User: The target is fluorescence recovery protein: MDVQQVETGNEGIENGWSLEEQAIARKVFDLAYEREIAGLMRWVNEQAGSITQVDDMWRLHDFLSAKRHDLDGKYDFRYPFLVMVFAQLVKEDWLKIPELEGLDPSKRAKISALSKM
The starting binder is a nanobody: EVQLVESGGGLVQPGGSLTLSCAASGSISYLNLEAWYRQAPGKKRELVAGITFFGNIKYMDSVKGRFTISRDNAKNSVYLQMNSLRAEDTAVYYCAAKYLTASGGDKDYWGQGTLVTVSS

The two are predicted to dock like this:
Amino acid sequence: MDVQQVETGNEGIENGWSLEEQAIARKVFDLAYEREIAGLMRWVNEQAGSITQVDDMWRLHDFLSAKRHDLDGKYDFRYPFLVMVFAQLVKEDWLKIPELEGLDPSKRAKISALSKM
Amino acid sequence: EVQLVESGGGLVQPGGSLTLSCAASGSISYLNLEAWYRQAPGKKRELVAGITFFGNIKYMDSVKGRFTISRDNAKNSVYLQMNSLRAEDTAVYYCAAKYLTASGGDKDYWGQGTLVTVSS
Repeated sequence: MDVQQVETGNEGIENGWSLEEQAIARKVFDLAYEREIAGLMRWVNEQAGSITQVDDMWRLHDFLSAKRHDLDGKYDFRYPFLVMVFAQLVKEDWLKIPELEGLDPSKRAKISALSKM
Repeated sequence: EVQLVESGGGLVQPGGSLTLSCAASGSISYLNLEAWYRQAPGKKRELVAGITFFGNIKYMDSVKGRFTISRDNAKNSVYLQMNSLRAEDTAVYYCAAKYLTASGGDKDYWGQGTLVTVSS
């Protein structure tokens, strides 16, 4: 029932996200994730050139473990949290405001405002 | 945008000491404050001290035993403690970093520099 407690006249809406907005949300969420993963891989490749001893490898492992935990928490595709997720991704420049085209103007404005906090 | 700001330079007598600081600020996804370089008038910029992402340190021969590089990742800062300063240490000192932003910035970045003058 409480996936959306209301199936009354709200055709496919999830917490105020229309079907069109859900598709846009999935697309830009996945795009930002792919960008950040590509950036992380480039960063790791750059730093790995400095490995000279085994403890450097353990420090790299520690970094990646912490980063994986952080990414798993940040990329939270649940509709009640998506405005905040997108605001964080815009703040970190993994996503641009024009890429949110098609979302309701009030959502885009809220995301933009929150990304500046 | 990332900004690197060096400080701590000045005029000092031979045998004196200075501590240089470099702080990074701005929107940064990944950062390694990795080195101090210096450039004397008419000379090429040269590496003074380096510290890798993993903390491995190296120094140019002429400063070994006199200079110490350190880094505080929590403060996004790197430091250079300079002791037993000599006239030949006179130069503009620059910190250098590698960092990554979402736009793919992957370059060596330099601060504006801080002048160290060693003179009687």
Where do they meet?

Model: The site is mostly helical. The binder's Tyr30 and Asn32 in CDR1, Phe53 in CDR2 and Leu100 in CDR3 gather around target Trp43. Binder Phe54 and Asn56 cover the target stretch from Gln47 to Leu60, while Ser29 and Ala102 meet target Trp94 in a loop. Numbering is sequential along each chain, not an antibody scheme. All structures and outcomes here are computed predictions, unverified by measurement.

User: With that design as the baseline, do Asn32→Ser, Phe53→Ser and Ala102→Gly change the binder's hold?

Model: Yes, its predicted hold is far weaker, so the baseline stays. The original residues lie against target Trp43, Phe63 and Trp94, among others, whereas the variant cannot be placed reliably. Shrinking all three probably removes too much contact surface.

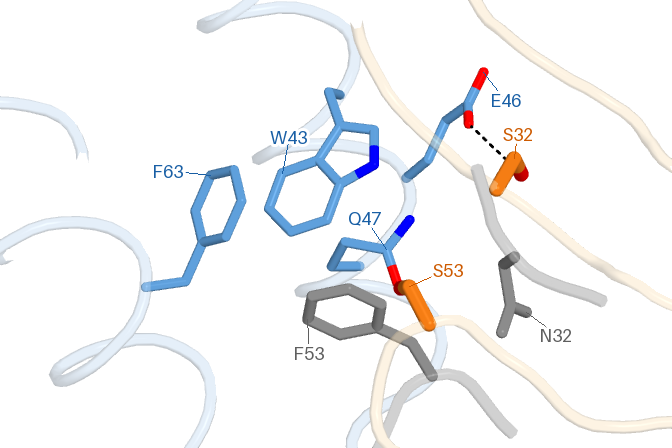
Phe53→Ser and Asn32→Ser near target Trp43 and Phe63, with old side chains gray, new ones orange and target residues blue. Here and below, any dashes link polar atoms that lie close in one sampled model; a bond that most other predictions lack is treated as absent in the text.

User: Does a variant with Tyr30→Ile, Leu31→Met and Asp106→Tyr gain or lose affinity?

Model: It loses much of its predicted affinity and is dropped. No dependable binding position emerges. Binder Leu31 and Asp106 make little contact, so losing Tyr30's ring against target Leu40, Trp43 and Phe63 is a plausible cause, though not an isolated one.

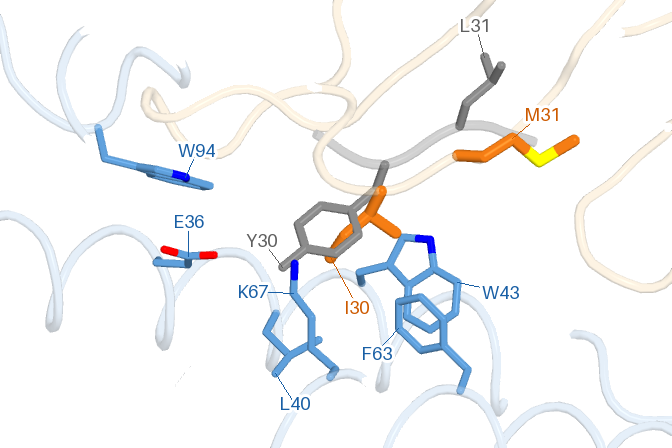
Tyr30→Ile and Leu31→Met near target Leu40, Trp43 and Phe63.

User: Evaluate Tyr30→Asp, Phe54→Lys and Leu100→Asp: better binder, worse or equivalent?

Model: A far worse binder in the prediction, so the baseline stands. Tyr30 and Leu100 normally cover target Trp43, and Phe54 meets target Ile51 and Leu60. The variant's placement is uncertain, perhaps because burying charges against these nonpolar surfaces is costly.

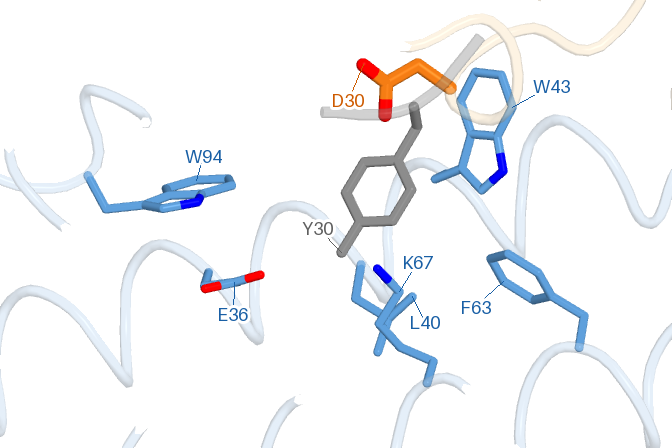
Tyr30→Asp, superimposed on the baseline's pose, near target Leu40, Trp43 and Phe63.

User: If we swap in Ser29→Ala and Leu31→Val, does it hold on differently?

Model: Yes, it is predicted to hold on better, and becomes the baseline. Ala29 keeps serine's contact with target Trp94. Where Leu31 only grazes target Trp43, Val31 hydrogen-bonds to it through the backbone, and binder Asn32 trades its Trp43 contact for a hydrogen bond to target Gln47. The loop may settle more favorably despite some lost packing, but neither replacement can be credited alone.

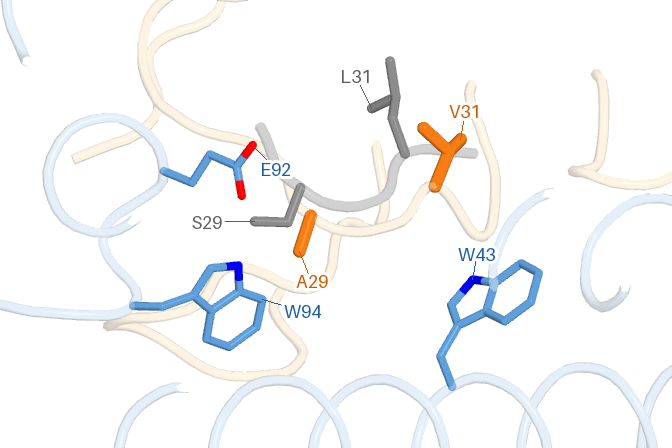
Ser29→Ala and Leu31→Val near target Trp43, Glu92 and Trp94.

User: Does Phe53→His gain or lose affinity?

Model: It loses predicted affinity, so Phe53 stays. Both rings rest on target Trp43 and Phe63, so the contacts alone don't explain it. The smaller, more polar histidine probably suits this aromatic patch less well.

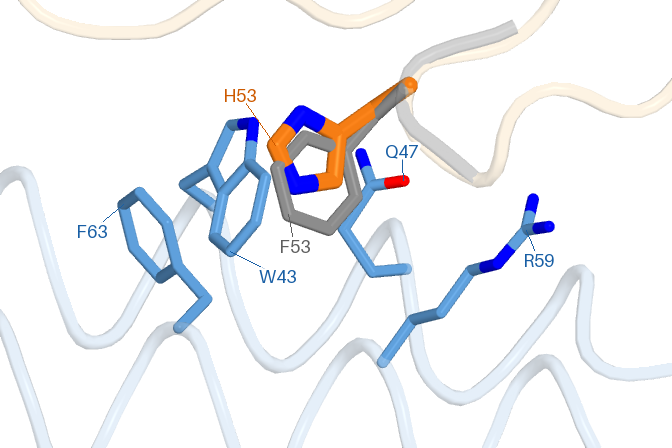
Phe53→His near target Trp43 and Phe63.

User: Is Leu100→Phe better, worse or equivalent?

Model: A better binder as modelled, and it joins the baseline. Leucine here contacts target Gly39, while phenylalanine also reaches Trp94. Glycine leaves room on the helix surface, which a broad ring may fill better. Elsewhere, binder Tyr30 gains a hydrogen bond to the backbone of target Glu36, and Asn32 loses its bond to target Gln47.

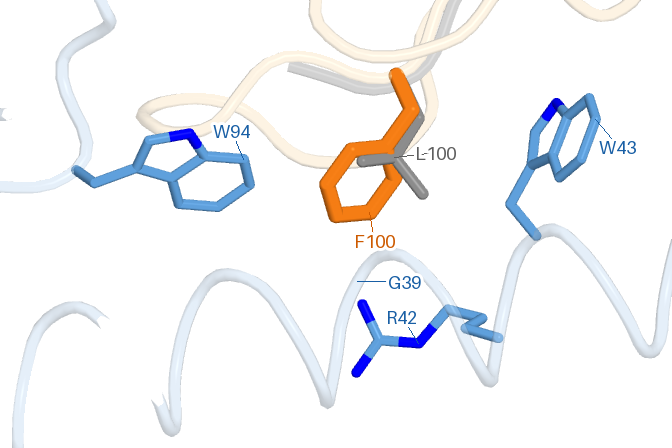
Leu100→Phe near target Gly39, Arg42, Trp43 and Trp94.

User: Do Ile57→Thr, Gly104→Glu and Asp106→Ser alter the hold?

Model: Yes, the computed hold improves, and all three carry forward. Asp106 puts a negative charge near target Glu46, whereas Ser106 hydrogen-bonds to it. Relieving that repulsion is the likeliest explanation, since positions 57 and 104 have no lasting target contact before or after, but the effects aren't separated. Binder Phe100 also gains contact with target Trp43, while Val31 loses its backbone bond.

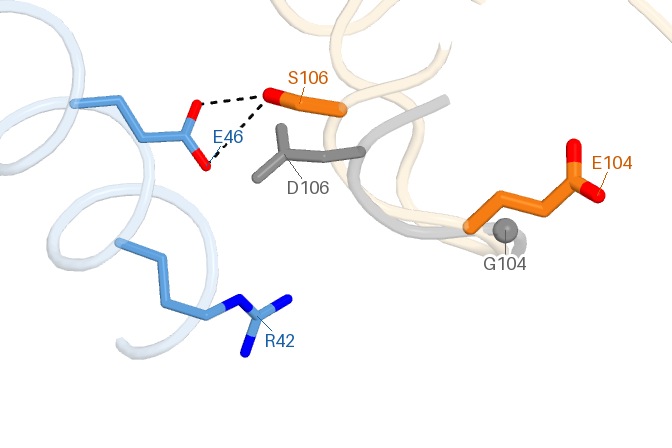
Asp106→Ser and Gly104→Glu with target Arg42 and Glu46.

User: Tell me whether Asn32→Val with Phe100→Leu gains or loses affinity.

Model: It loses modelled affinity, and neither is kept. In this baseline Asn32 hydrogen-bonds to target Trp43 and Glu46, which valine merely brushes. Leu100 touches the same residues as phenylalanine, with less surface to offer. Both replacements may contribute.

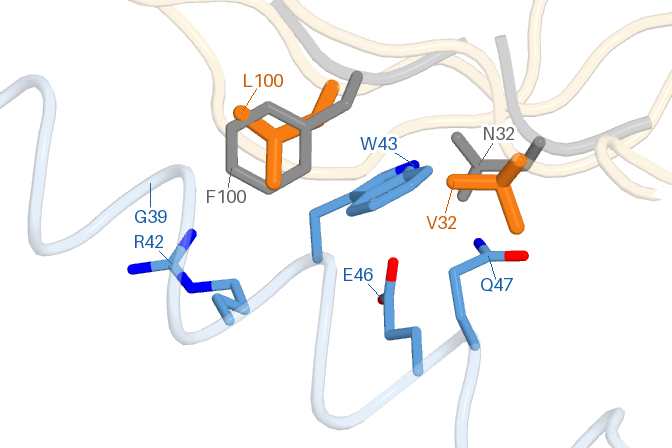
Phe100→Leu and Asn32→Val near target Gly39, Trp43 and Glu46.

User: Evaluate Ala29→Ile: better, worse or equivalent?

Model: About equivalent in predicted binding, so Ala29 remains. Alanine skims target Trp94, while isoleucine lies against both it and Glu92. Binder Asn32 loses its bond to target Glu46, which may offset the added contact.

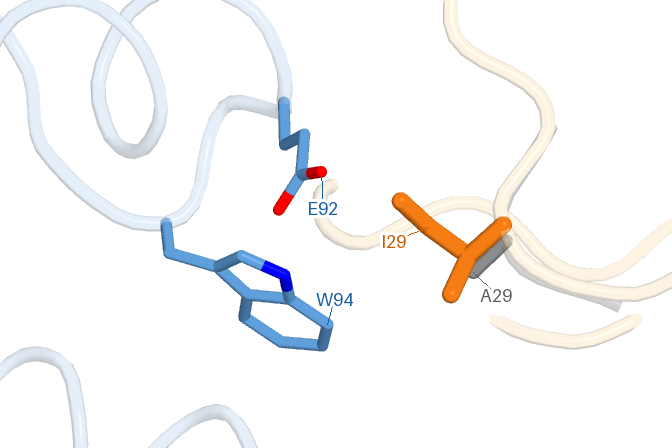
Ala29→Ile near target Glu92 and Trp94.

User: With Tyr30→Glu, Asn32→Thr and Asn56→Leu, is the hold any different?

Model: Yes, it is expected to be much weaker, and the variant is discarded. Glu30 forms a salt bridge with target Lys67 but gives up tyrosine's contact with Leu40. Thr32 keeps the bond to target Trp43 but not Glu46, and Leu56 cannot make asparagine's bonds to target Gln53 and Asp56. The salt bridge apparently doesn't repay those losses.

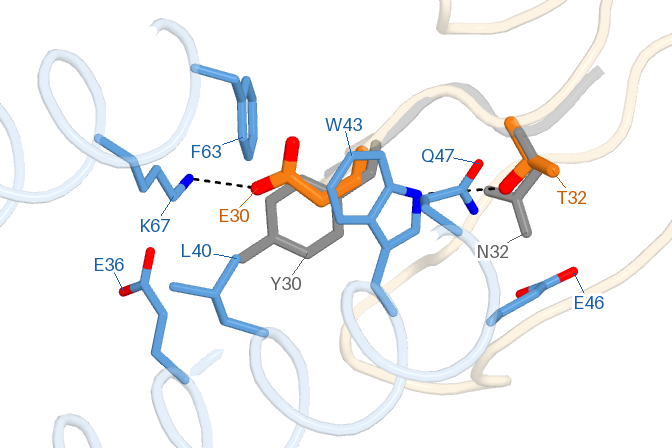
Tyr30→Glu and Asn32→Thr near target Leu40, Trp43, Glu46 and Lys67.

User: Do Ser27→Asp, Asn32→Met and Phe54→Gly raise or lower affinity?

Model: Predicted affinity falls sharply, leaving the baseline in place. Phe54 spreads across target Gln47, Ser50, Ile51, Asp56 and Arg59, whereas glycine offers only a backbone bond to Arg59. That may be the main cost, although Met32 also exchanges asparagine's hydrogen bonds for packing and a backbone bond, and Asp27 loses serine's faint contact.

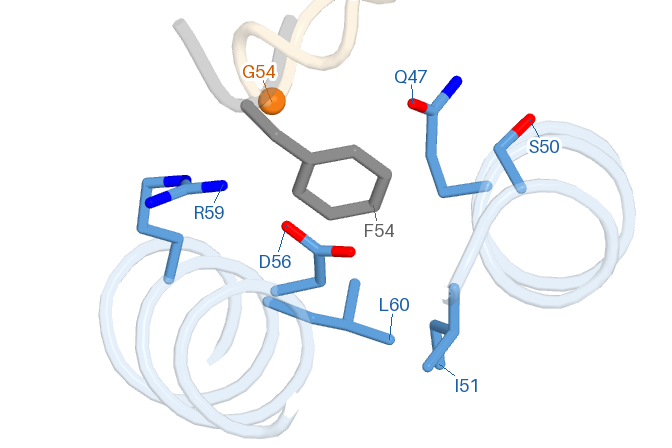
Phe54→Gly near target Gln47, Ile51 and Arg59.

User: How does the variant with Tyr30→Trp, Asn56→Lys and Ala102→Val compare?

Model: It is predicted to be a far worse binder and isn't adopted. The new contacts don't explain this: Trp30 adds target Lys67 and Trp94, Lys56 forms a salt bridge with target Asp56, and Val102 adds target Arg35 and Lys96. However, binder Asn32 and Ser106 lose their hydrogen bonds, so the extra bulk may disturb the fit around target Trp43 and Glu46.

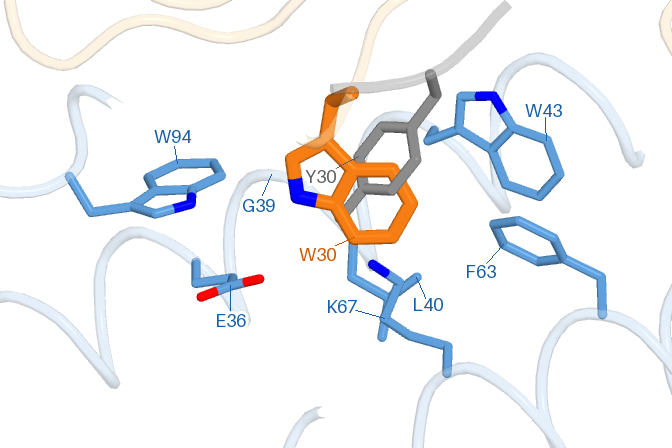
Tyr30→Trp near target Trp43, Phe63, Lys67 and Trp94.

User: If we swap in Tyr30→Ile, Phe53→Tyr and Ala102→Asn, does the hold change?

Model: Yes, the modelled hold weakens greatly, so none is kept. Ile30 loses target Phe63 while gaining other neighbors, Tyr53 trades target Leu60 for Gln47, and Asn102 leaves target Asp93 and Trp94 for Arg35. Binder Asn32 again loses its hydrogen bonds, suggesting a wider disturbance.

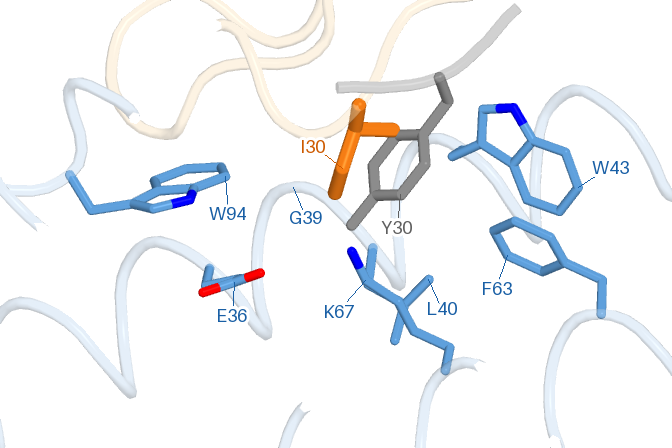
Tyr30→Ile near target Leu40, Trp43 and Phe63.

User: Does Ser27→His gain or lose affinity?

Model: It loses a great deal of predicted affinity, so Ser27 stays. Serine hardly meets target Lys91, Glu92 and Asp93, while histidine presses on Lys91. Binder Tyr30 gains contacts, but Asn32 loses its bonds to target Trp43 and Glu46, and Phe53 leaves target Leu60. A larger residue at this edge may shift the center of the interface.

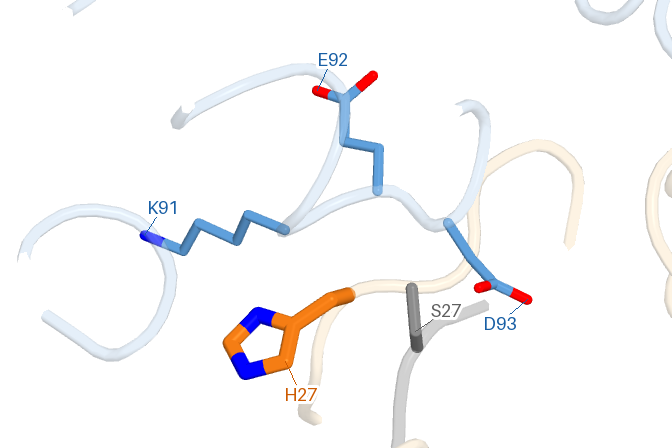
Ser27→His near target Lys91, Glu92 and Asp93.

User: Evaluate Tyr30→Asn with Phe53→Lys: better, worse or equivalent?

Model: Far worse in computed binding, and the baseline is unchanged. The original rings share target Trp43 and Phe63, a patch that polar side chains probably cover poorly. The variant has no trustworthy placement from which to read new contacts.

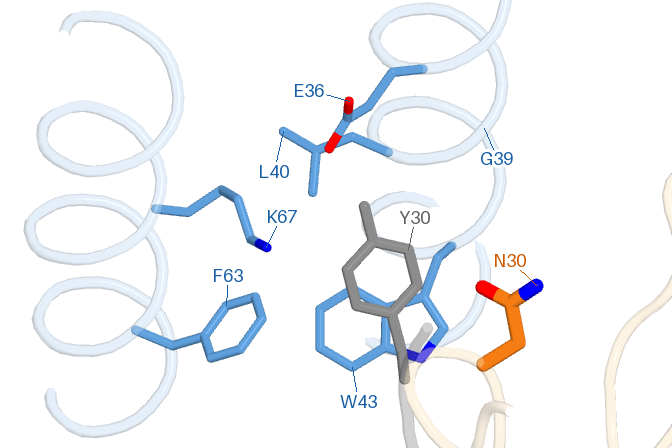
Tyr30→Asn, superimposed on the baseline's pose, near target Leu40, Trp43 and Phe63.

User: Do Asn32→Val and Asn56→Lys change the hold?

Model: Yes, the predicted hold weakens, and the baseline stays. Val32 touches target Glu46 but lacks asparagine's hydrogen bonds. Lys56 exchanges bonds to target Gln53 and Asp56 for one to target Thr52 and a salt bridge with Asp56. Either replacement could be responsible, since neither appears alone.

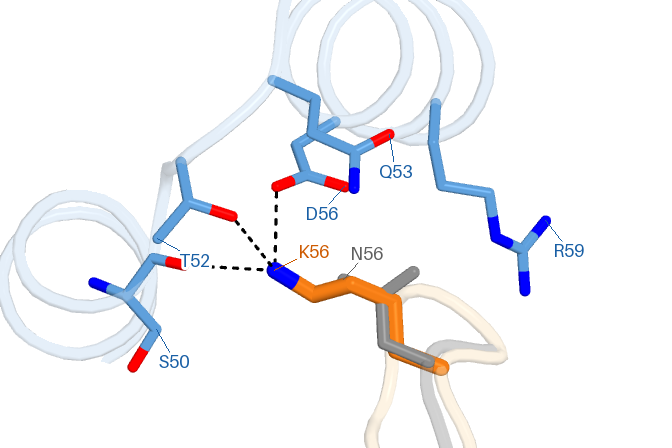
Asn56→Lys near target Thr52, Gln53 and Asp56.

User: Which design is best overall?

Model: The one carrying Ser29→Ala, Leu31→Val, Ile57→Thr, Leu100→Phe, Gly104→Glu and Asp106→Ser: EVQLVESGGGLVQPGGSLTLSCAASGSIAYVNLEAWYRQAPGKKRELVAGITFFGNTKYMDSVKGRFTISRDNAKNSVYLQMNSLRAEDTAVYYCAAKYFTASEGSKDYWGQGTLVTVSS
It is predicted to bind far better than the starting design, with a confidently modelled interface.

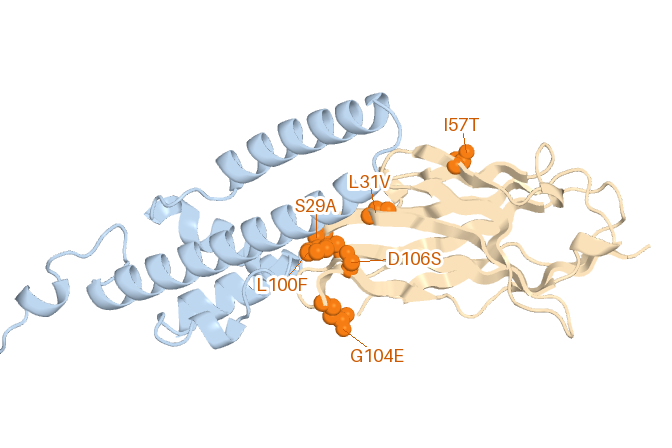
The whole final complex, with the target pale blue, the binder pale orange and side chains that differ from the start as orange spheres.

User: What does this target want from a binder?

Model: The predictions favor aromatic rings around target Trp43: binder Tyr30 and Phe53 toward target Phe63, and Phe100 over target Gly39. Single replacements support phenylalanine over histidine at 53 and over leucine at 100. Binder Phe54 extends the packing toward target Ile51, and small Ala102 meets target Trp94.

Around that core, they favor neutral hydrogen-bonding side chains: Asn32 for target Trp43 and Glu46, Ser106 for target Glu46, and Asn56 for target Gln53 and Asp56. These preferences, like those at binder positions 30, 54 and 102, rest on combined replacements and are less certain.

They disfavor shrinking or charging the binder's aromatic positions, placing an acid beside target Glu46, and putting histidine at binder position 27. Extra contacts or salt bridges bring no predicted gain in variants that also lose Asn32's hydrogen bonds.